Client: How does a small protein grip a surface where greasy side chains lie among charged ones, spread over helices and loops? My target is PTS sugar transporter subunit IIA from Leptotrichiaceae, and the minibinder has 88 residues.

Target: MFNEKNVRCIKRVFNWEAAIKEAAQPLINNGDIADIYVEKIIENTKKMGFYMVLDDYIAMPHARPEDGVKNTSIAFLKLNEAVNFGTEKVYLIFLVAAKDANTHIDILKGLMFIFQNEELKKKLIEAKTKEELLEILKGVDVK

Starting binder: SRTDAEIEEVGRELKEENPNFDLEKHERAAEKMRGLPEEKRQEFLRFAKIALRIVRSFKAPYSGLDFQKFADARKERVEEKQEEVLEQ

Predicted starting complex, target first:
Amino acid sequence: MFNEKNVRCIKRVFNWEAAIKEAAQPLINNGDIADIYVEKIIENTKKMGFYMVLDDYIAMPHARPEDGVKNTSIAFLKLNEAVNFGTEKVYLIFLVAAKDANTHIDILKGLMFIFQNEELKKKLIEAKTKEELLEILKGVDVK
Amino acid sequence: SRTDAEIEEVGRELKEENPNFDLEKHERAAEKMRGLPEEKRQEFLRFAKIALRIVRSFKAPYSGLDFQKFADARKERVEEKQEEVLEQ
């Protein structure tokens, strides 16, 4: 699931819009999503609020398959300094693009393993480099 | 107890948000949780709450769409049987 190409660690972003744009960059560069996918996530957020905030410190930005998903894919952006999604502080951003329900389910299974594991979540938040993140994630790949 | 009541409520909310959620299976699991230490029951509750947040999060971009249609597309992908992971 996670590898050198889809994991990034950066110090901070200006705001939640920048966080989504930065998280999407590896998938755009690889051709997994079109630019419109990012625009739709931001548009949905402005219309409906921060629906992607799932737990303390974690957001899972996503839109619909028809909003520019080319390949089912995921990107992980870890921030060393939290960004606010509304009133919620976020460090861990899992941007998800799914073409259909079944591949979506497999991604969710992997993410639920991370989200329910408080020790793993703490390690990810405390990490400061991409290399640390990849080492922590070695035992988590369910695909 | 308060934790047991929250576990039951989350199950009803999951069923409301996803008609394909197996509420009876959840209720059987909730009954088994009654006999376990508080720490285990809190872990189960946290897992169920995260599942509920995920369902609601994925429905948000589909505002005005029938969530049943999305679930049915998942079932039609495999002619024999479909995964029911999100239902529990």

Consultant: It has to cover nonpolar surface without burying polar groups that lack partners. All structures and outcomes here are computed rather than measured, with each effect drawn from comparing predicted interfaces. Each candidate faces the reference, meaning the best design so far.

Client: Does I50L/S57H make the starting design a weaker binder?

Consultant: Yes, it is predicted to be weaker. Both swaps lie in helix 3, but neither design has a dependable placement on the target, so contacts cannot say why.

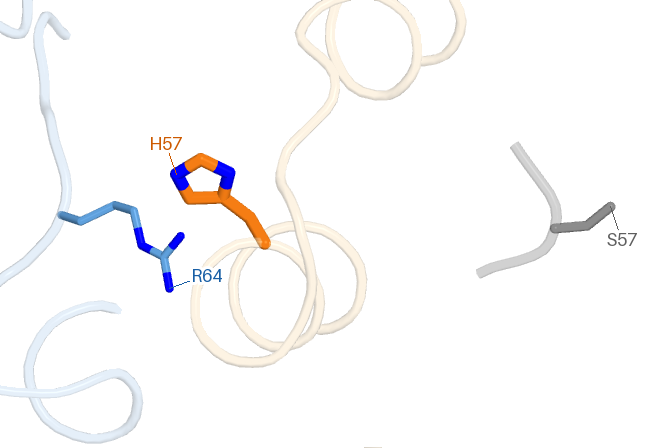
S57H near target Arg64, with the old binder laid onto the new pose, the old side chain gray, the new one orange and target residues blue. Only one of the repeated predictions is pictured each time, with dashes for its possible hydrogen bonds; some don't hold up in repeat predictions, and the text doesn't count them.

Client: Would I54N/L65R/F70V outcompete the reference?

Consultant: No, it would be expected to lose. These swaps strip hydrophobic bulk from helices 3 and 4, though the pose is too uncertain to blame that.

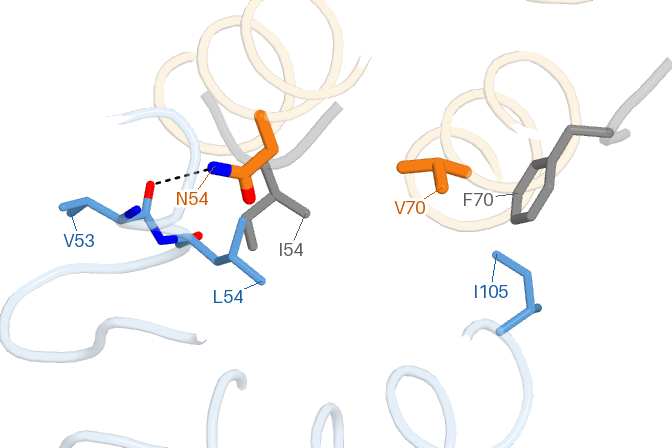
I54N and F70V overlaid in the new pose, near target Val53, Leu54 and Ile105.

Client: Would E83Q raise or lower binding?

Consultant: Neither, in the prediction. Removing this charge from helix 4 leaves the docking unresolved, and the starting design stays the reference.

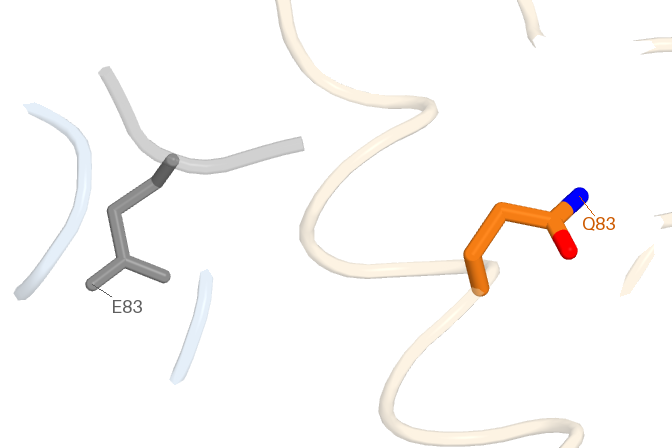
E83Q overlaid in the new pose, with no target residue close enough to draw.

Client: Does R46V/F47L/E83R weaken binding?

Consultant: Yes, modelled binding is weaker. Two helix 3 side chains shrink and a helix 4 charge reverses, with no reliable contacts to interpret.

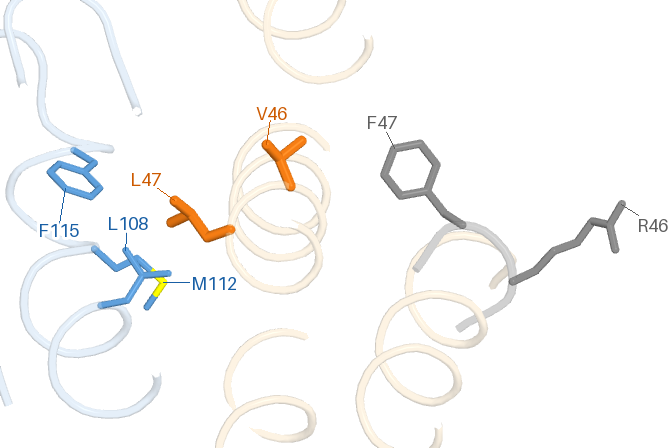
F47L and R46V overlaid in the new pose, near target Leu108, Met112 and Phe115.

Client: Would R53F/R77L outcompete the reference?

Consultant: No, it is predicted to lose. Trading arginines in helices 3 and 4 for greasy residues still yields no settled binding mode.

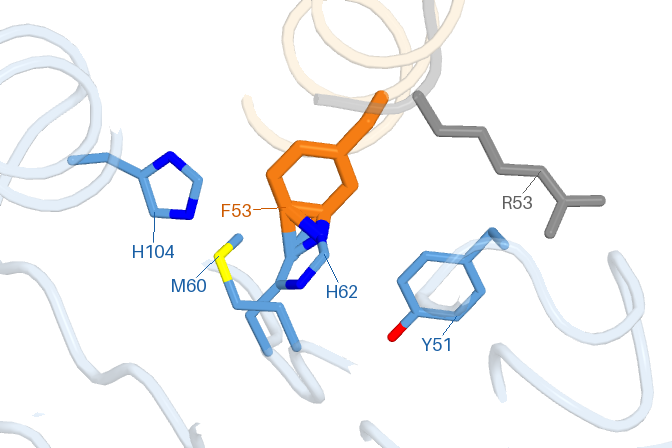
R53F overlaid in the new pose, near target Tyr51, Met60, His62 and His104.

Client: Would R53P raise or lower binding?

Consultant: Lower it, by the prediction. Proline lacks a backbone NH and may disturb helix 3, but there is no trustworthy pose to check.

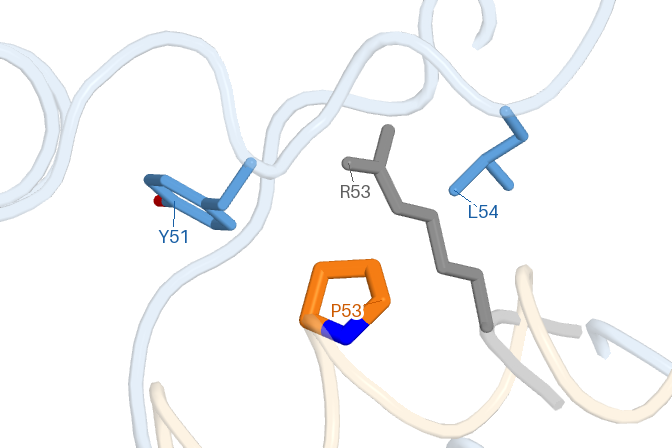
R53P overlaid in the new pose, near target Tyr51 and Leu54.

Client: Does P61V make a weaker binder?

Consultant: No, a far stronger one is predicted, and it becomes the reference. The binder now docks in a defined way. Its Val61, at the end of helix 3, rests against target Asn44 and Tyr51 and makes a backbone hydrogen bond to target Arg64. Replacing proline frees a backbone NH and may let the helix end fit the target's loop.

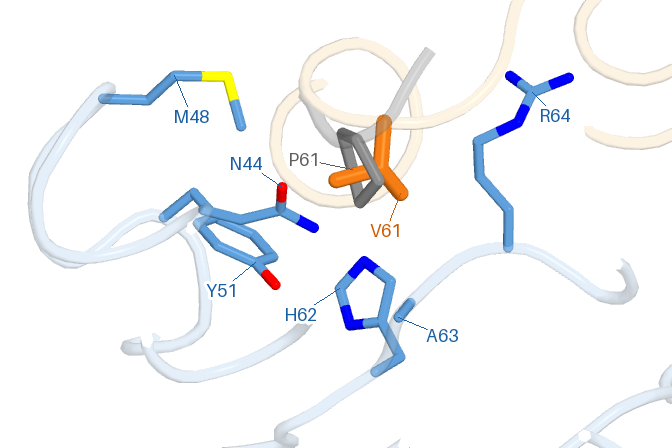
P61V among target Asn44, Met48, Tyr51, His62, Ala63 and Arg64.

Client: Would S57F/A60W outcompete this new reference?

Consultant: No, it is predicted to lose badly. In the reference's helix 3, Ser57 hydrogen-bonds to the backbone of target Tyr51, and Ala60 nestles against target Met48 and Tyr51. With the aromatic pair, the defined pose disappears, suggesting too little room for at least one ring system.

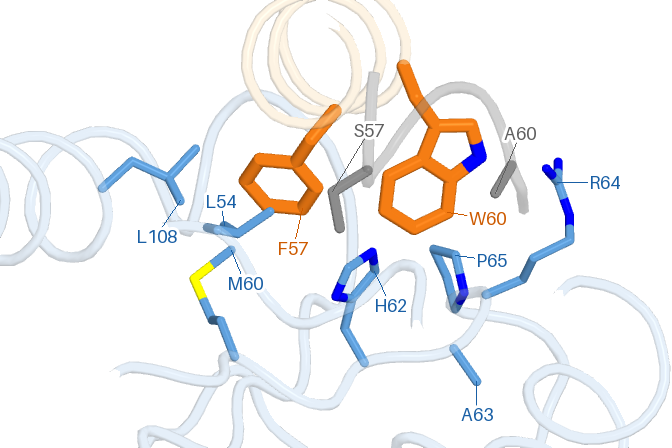
S57F and A60W near target Leu54, Met60, His62, Arg64 and Leu108.

Client: Would A48G/F58A/V61T raise or lower binding?

Consultant: Lower it, as modelled. In helix 3, position 58 gives up its contacts with target Met60 and His62, while Thr61 keeps the backbone bond to target Arg64 and adds a hydrogen bond to His62. Binder position 48 has no consistent partner either way, though glycine may loosen the helix. Binder Ile54 also loses target Met112. No single swap can be blamed.

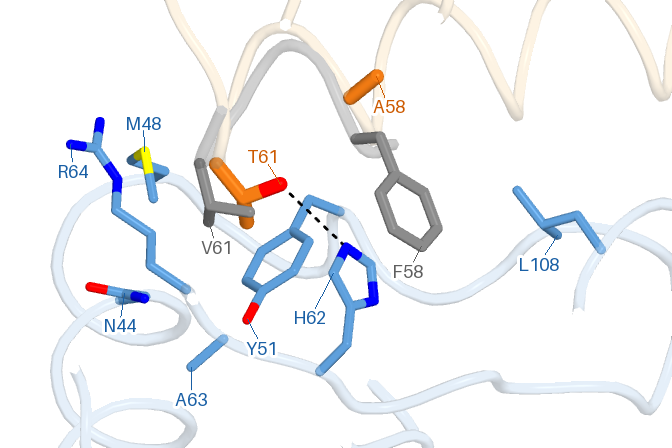
V61T and F58A near target Tyr51, His62, Arg64 and Leu108.

Client: Does I54V/K81E weaken binding?

Consultant: Yes, predicted binding falls sharply. Binder Ile54 lies against target Leu54, Met112 and Phe115, and binder Lys81, in helix 4, hydrogen-bonds to target Gln116. After the swaps, no clear docking remains. The shorter hydrophobe, the reversed charge or both could be responsible.

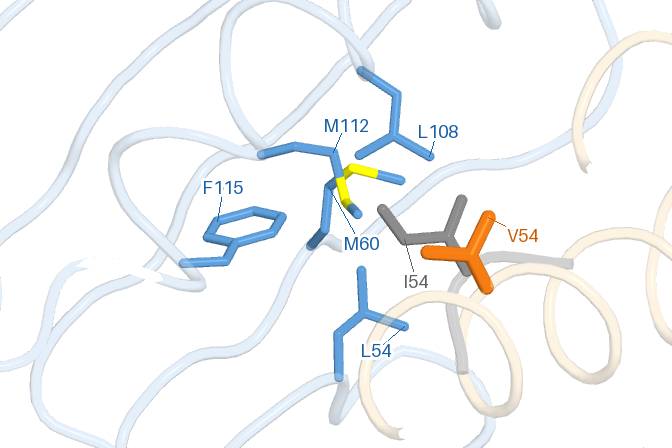
I54V near target Leu54, Met60, Leu108, Met112 and Phe115.

Client: Would Y62R outcompete the reference?

Consultant: No, it would be expected to lose. Tyr62, in the binder loop between helices 3 and 4, leans on target Pro65, whereas arginine only grazes target Arg64. Binder Ala60 also loses its packing, and Val61 its backbone bond. An aromatic ring probably suits the proline better than a positive charge suits the neighboring arginine.

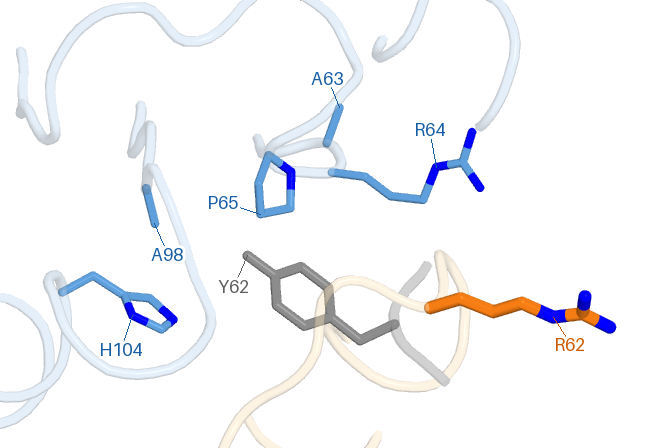
Y62R near target Ala63, Arg64, Pro65, Ala98 and His104.

Client: Would L65E/F70I raise or lower binding?

Consultant: Raise it, by the prediction, so both helix 4 swaps join the reference. Binder Phe70 contacts target His104 and Leu108, while Ile70 meets Ala101 and Ile105 instead. Binder position 65 has no lasting target contact before or after. The branched isoleucine may fit this target helix better, or glutamate may suit a position outside the interface; the effects aren't separated.

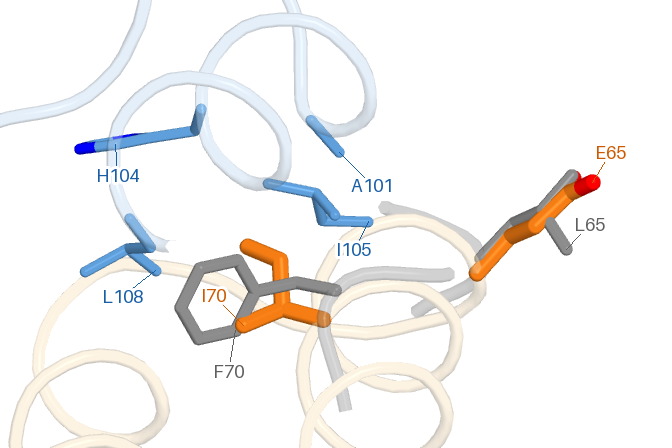
F70I and L65E, with target Ala101, His104, Ile105 and Leu108.

Client: Does S57Q make a weaker binder?

Consultant: Yes, far weaker in the prediction. Glutamine keeps serine's hydrogen bond to the target's Tyr51 backbone, adds one to its Val53 backbone and touches several neighbors. However, binder Phe58 loses target His62, binder Ala60 loses target Tyr51, and binder Val61 loses its bond to target Arg64. The longer side chain seems to gain contacts by prying the helix end away.

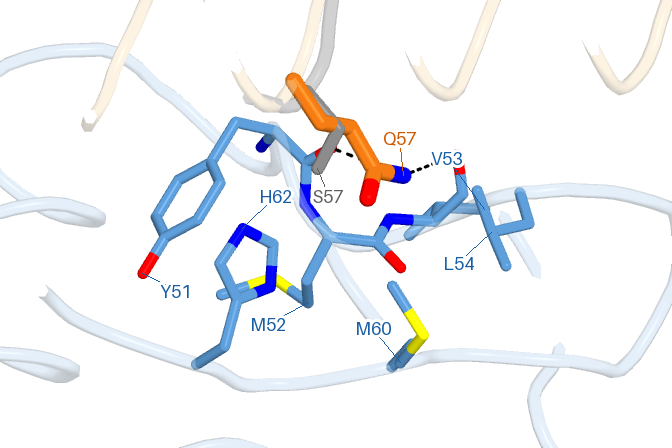
S57Q among target Tyr51, Met52, Val53, Leu54, Met60 and His62.

Client: Would R77M outcompete the reference?

Consultant: Plausibly not; they are predicted to be evenly matched. In helix 4, Arg77 only brushes target Lys109, while methionine settles against target Met112. Elsewhere, binder Lys81 gains a hydrogen bond to target Gln116 and binder Ile50 loses target Asp55. The changes may cancel, and the reference stands.

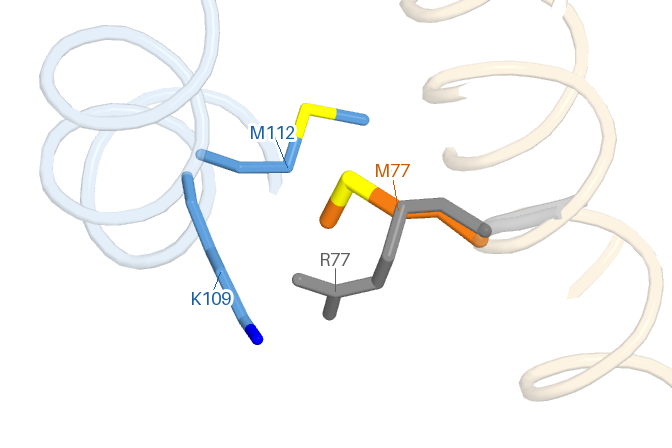
R77M beside target Lys109 and Met112.

Client: Would I54M/F58A/R74I raise or lower binding?

Consultant: Raise it, as computed, and all three carry forward. Binder Ile54 touches target Leu54 and Leu108; methionine keeps both and reaches Leu111, Met112 and Phe115. Binder Ala58 surrenders phenylalanine's broad packing and just skims target His62. In helix 4, Ile74 packs against target Leu108, where arginine hardly reaches target Met112. Better coverage of the greasy patch may offset the lost ring. F58A also appears in a losing candidate, so its own effect is unclear.

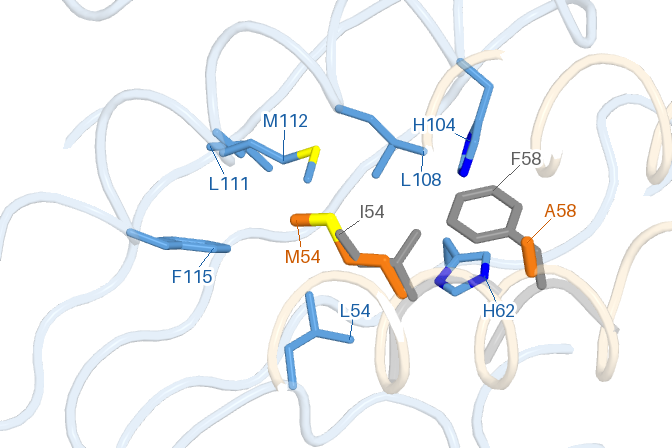
I54M and F58A near target Leu54, His62, Leu108, Leu111, Met112 and Phe115.

Client: Does E87S weaken binding?

Consultant: No, predicted binding is essentially unchanged. Neither residue engages the target from this far end of helix 4, and the swap is left out.

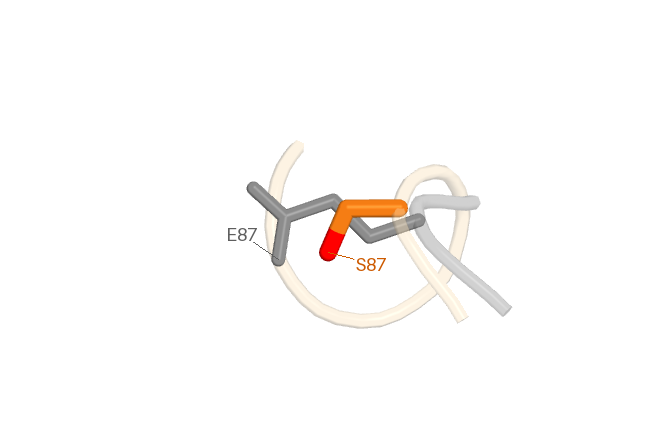
E87S, with no target residue close enough to draw.

Client: Would R77M outcompete the current reference?

Consultant: Yes, here it is expected to, and it is kept. Binder Arg77 now lies against target Met112, and methionine instead meets target Lys109, perhaps along its hydrocarbon stem. Binder Ile50 picks up target Met112, and binder Arg53 forms a salt bridge with target Glu88. Since this swap is neutral before I54M/F58A/R74I, its value apparently depends on the surrounding residues.

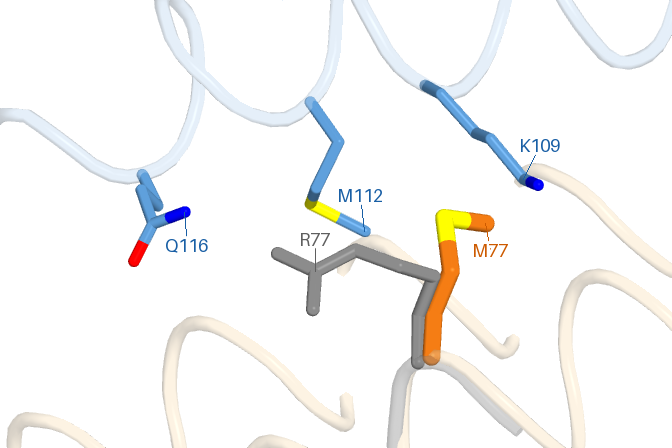
R77M beside target Lys109, Met112 and Gln116.

Client: Would A60R/D66E raise or lower binding?

Consultant: Neither; modelled binding stays about level, so the reference holds. Binder Arg60 touches target Met48 and Tyr51, as alanine does. In helix 4, Glu66 keeps aspartate's contact with target Ala101 and adds a salt bridge to target Arg64. That pairing may only repay the cost of taking the charges out of water.

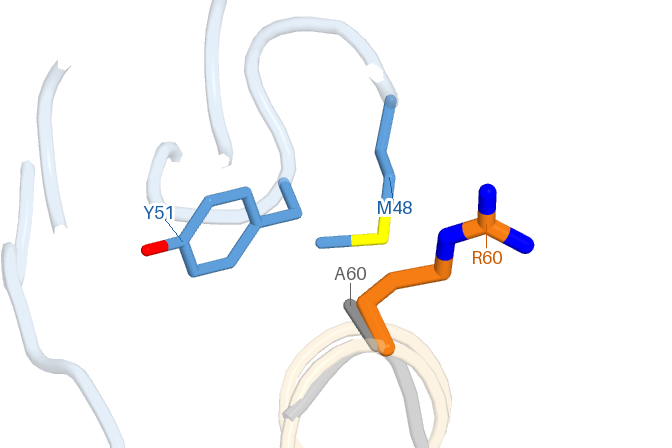
A60R beside target Met48 and Tyr51.

Client: Which design is best overall?

Consultant: The one carrying I54M/F58A/P61V/L65E/F70I/R74I/R77M. It ranks far above the start in predicted binding, and its interface is modelled with confidence.

Its sequence: SRTDAEIEEVGRELKEENPNFDLEKHERAAEKMRGLPEEKRQEFLRFAKIALRMVRSAKAVYSGEDFQKIADAIKEMVEEKQEEVLEQ

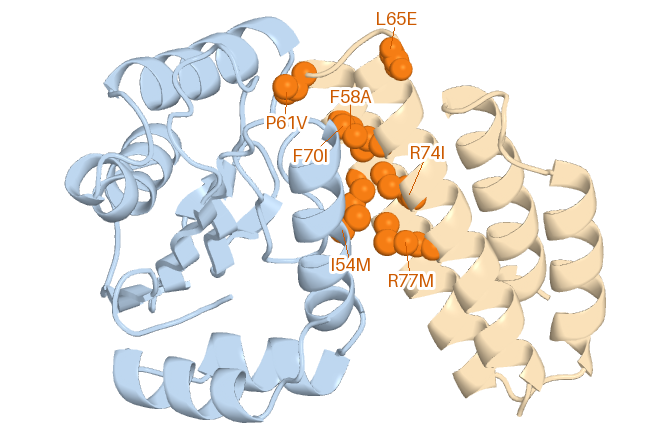
The whole final complex, with the target pale blue, the binder pale orange and side chains that differ from the start as orange spheres.

Client: So what does this target want from a binder?

Consultant: The predictions favor a hydrophobic face built from helices 3 and 4. Binder Phe47, Ile50 and the long, flexible Met54 together cover target Leu108, Met112 and Phe115. Binder Ile70, Ala73, Ile74 and Met77 lay nonpolar side chains along the target helix from Ala101 to Lys109. Around that face, binder Arg46, Arg53 and Lys81 find polar partners in target Glu118, Glu88 and Gln116, respectively, though none of those pairings is tested in isolation.

At the target's loops, the predictions favor a close fit: a small hydrogen-bonding serine at binder position 57, a valine at 61 whose backbone can bond to target Arg64, and an aromatic ring at 62 against target Pro65. Binder position 60 accepts alanine or, alongside D66E, arginine.

They argue against proline at binder position 53 or 61, glutamine at 57, arginine at 62, paired aromatics at 57 and 60, and shortening 54 while reversing the charge at 81. They also disfavor adding contacts at the expense of the fit against those loops.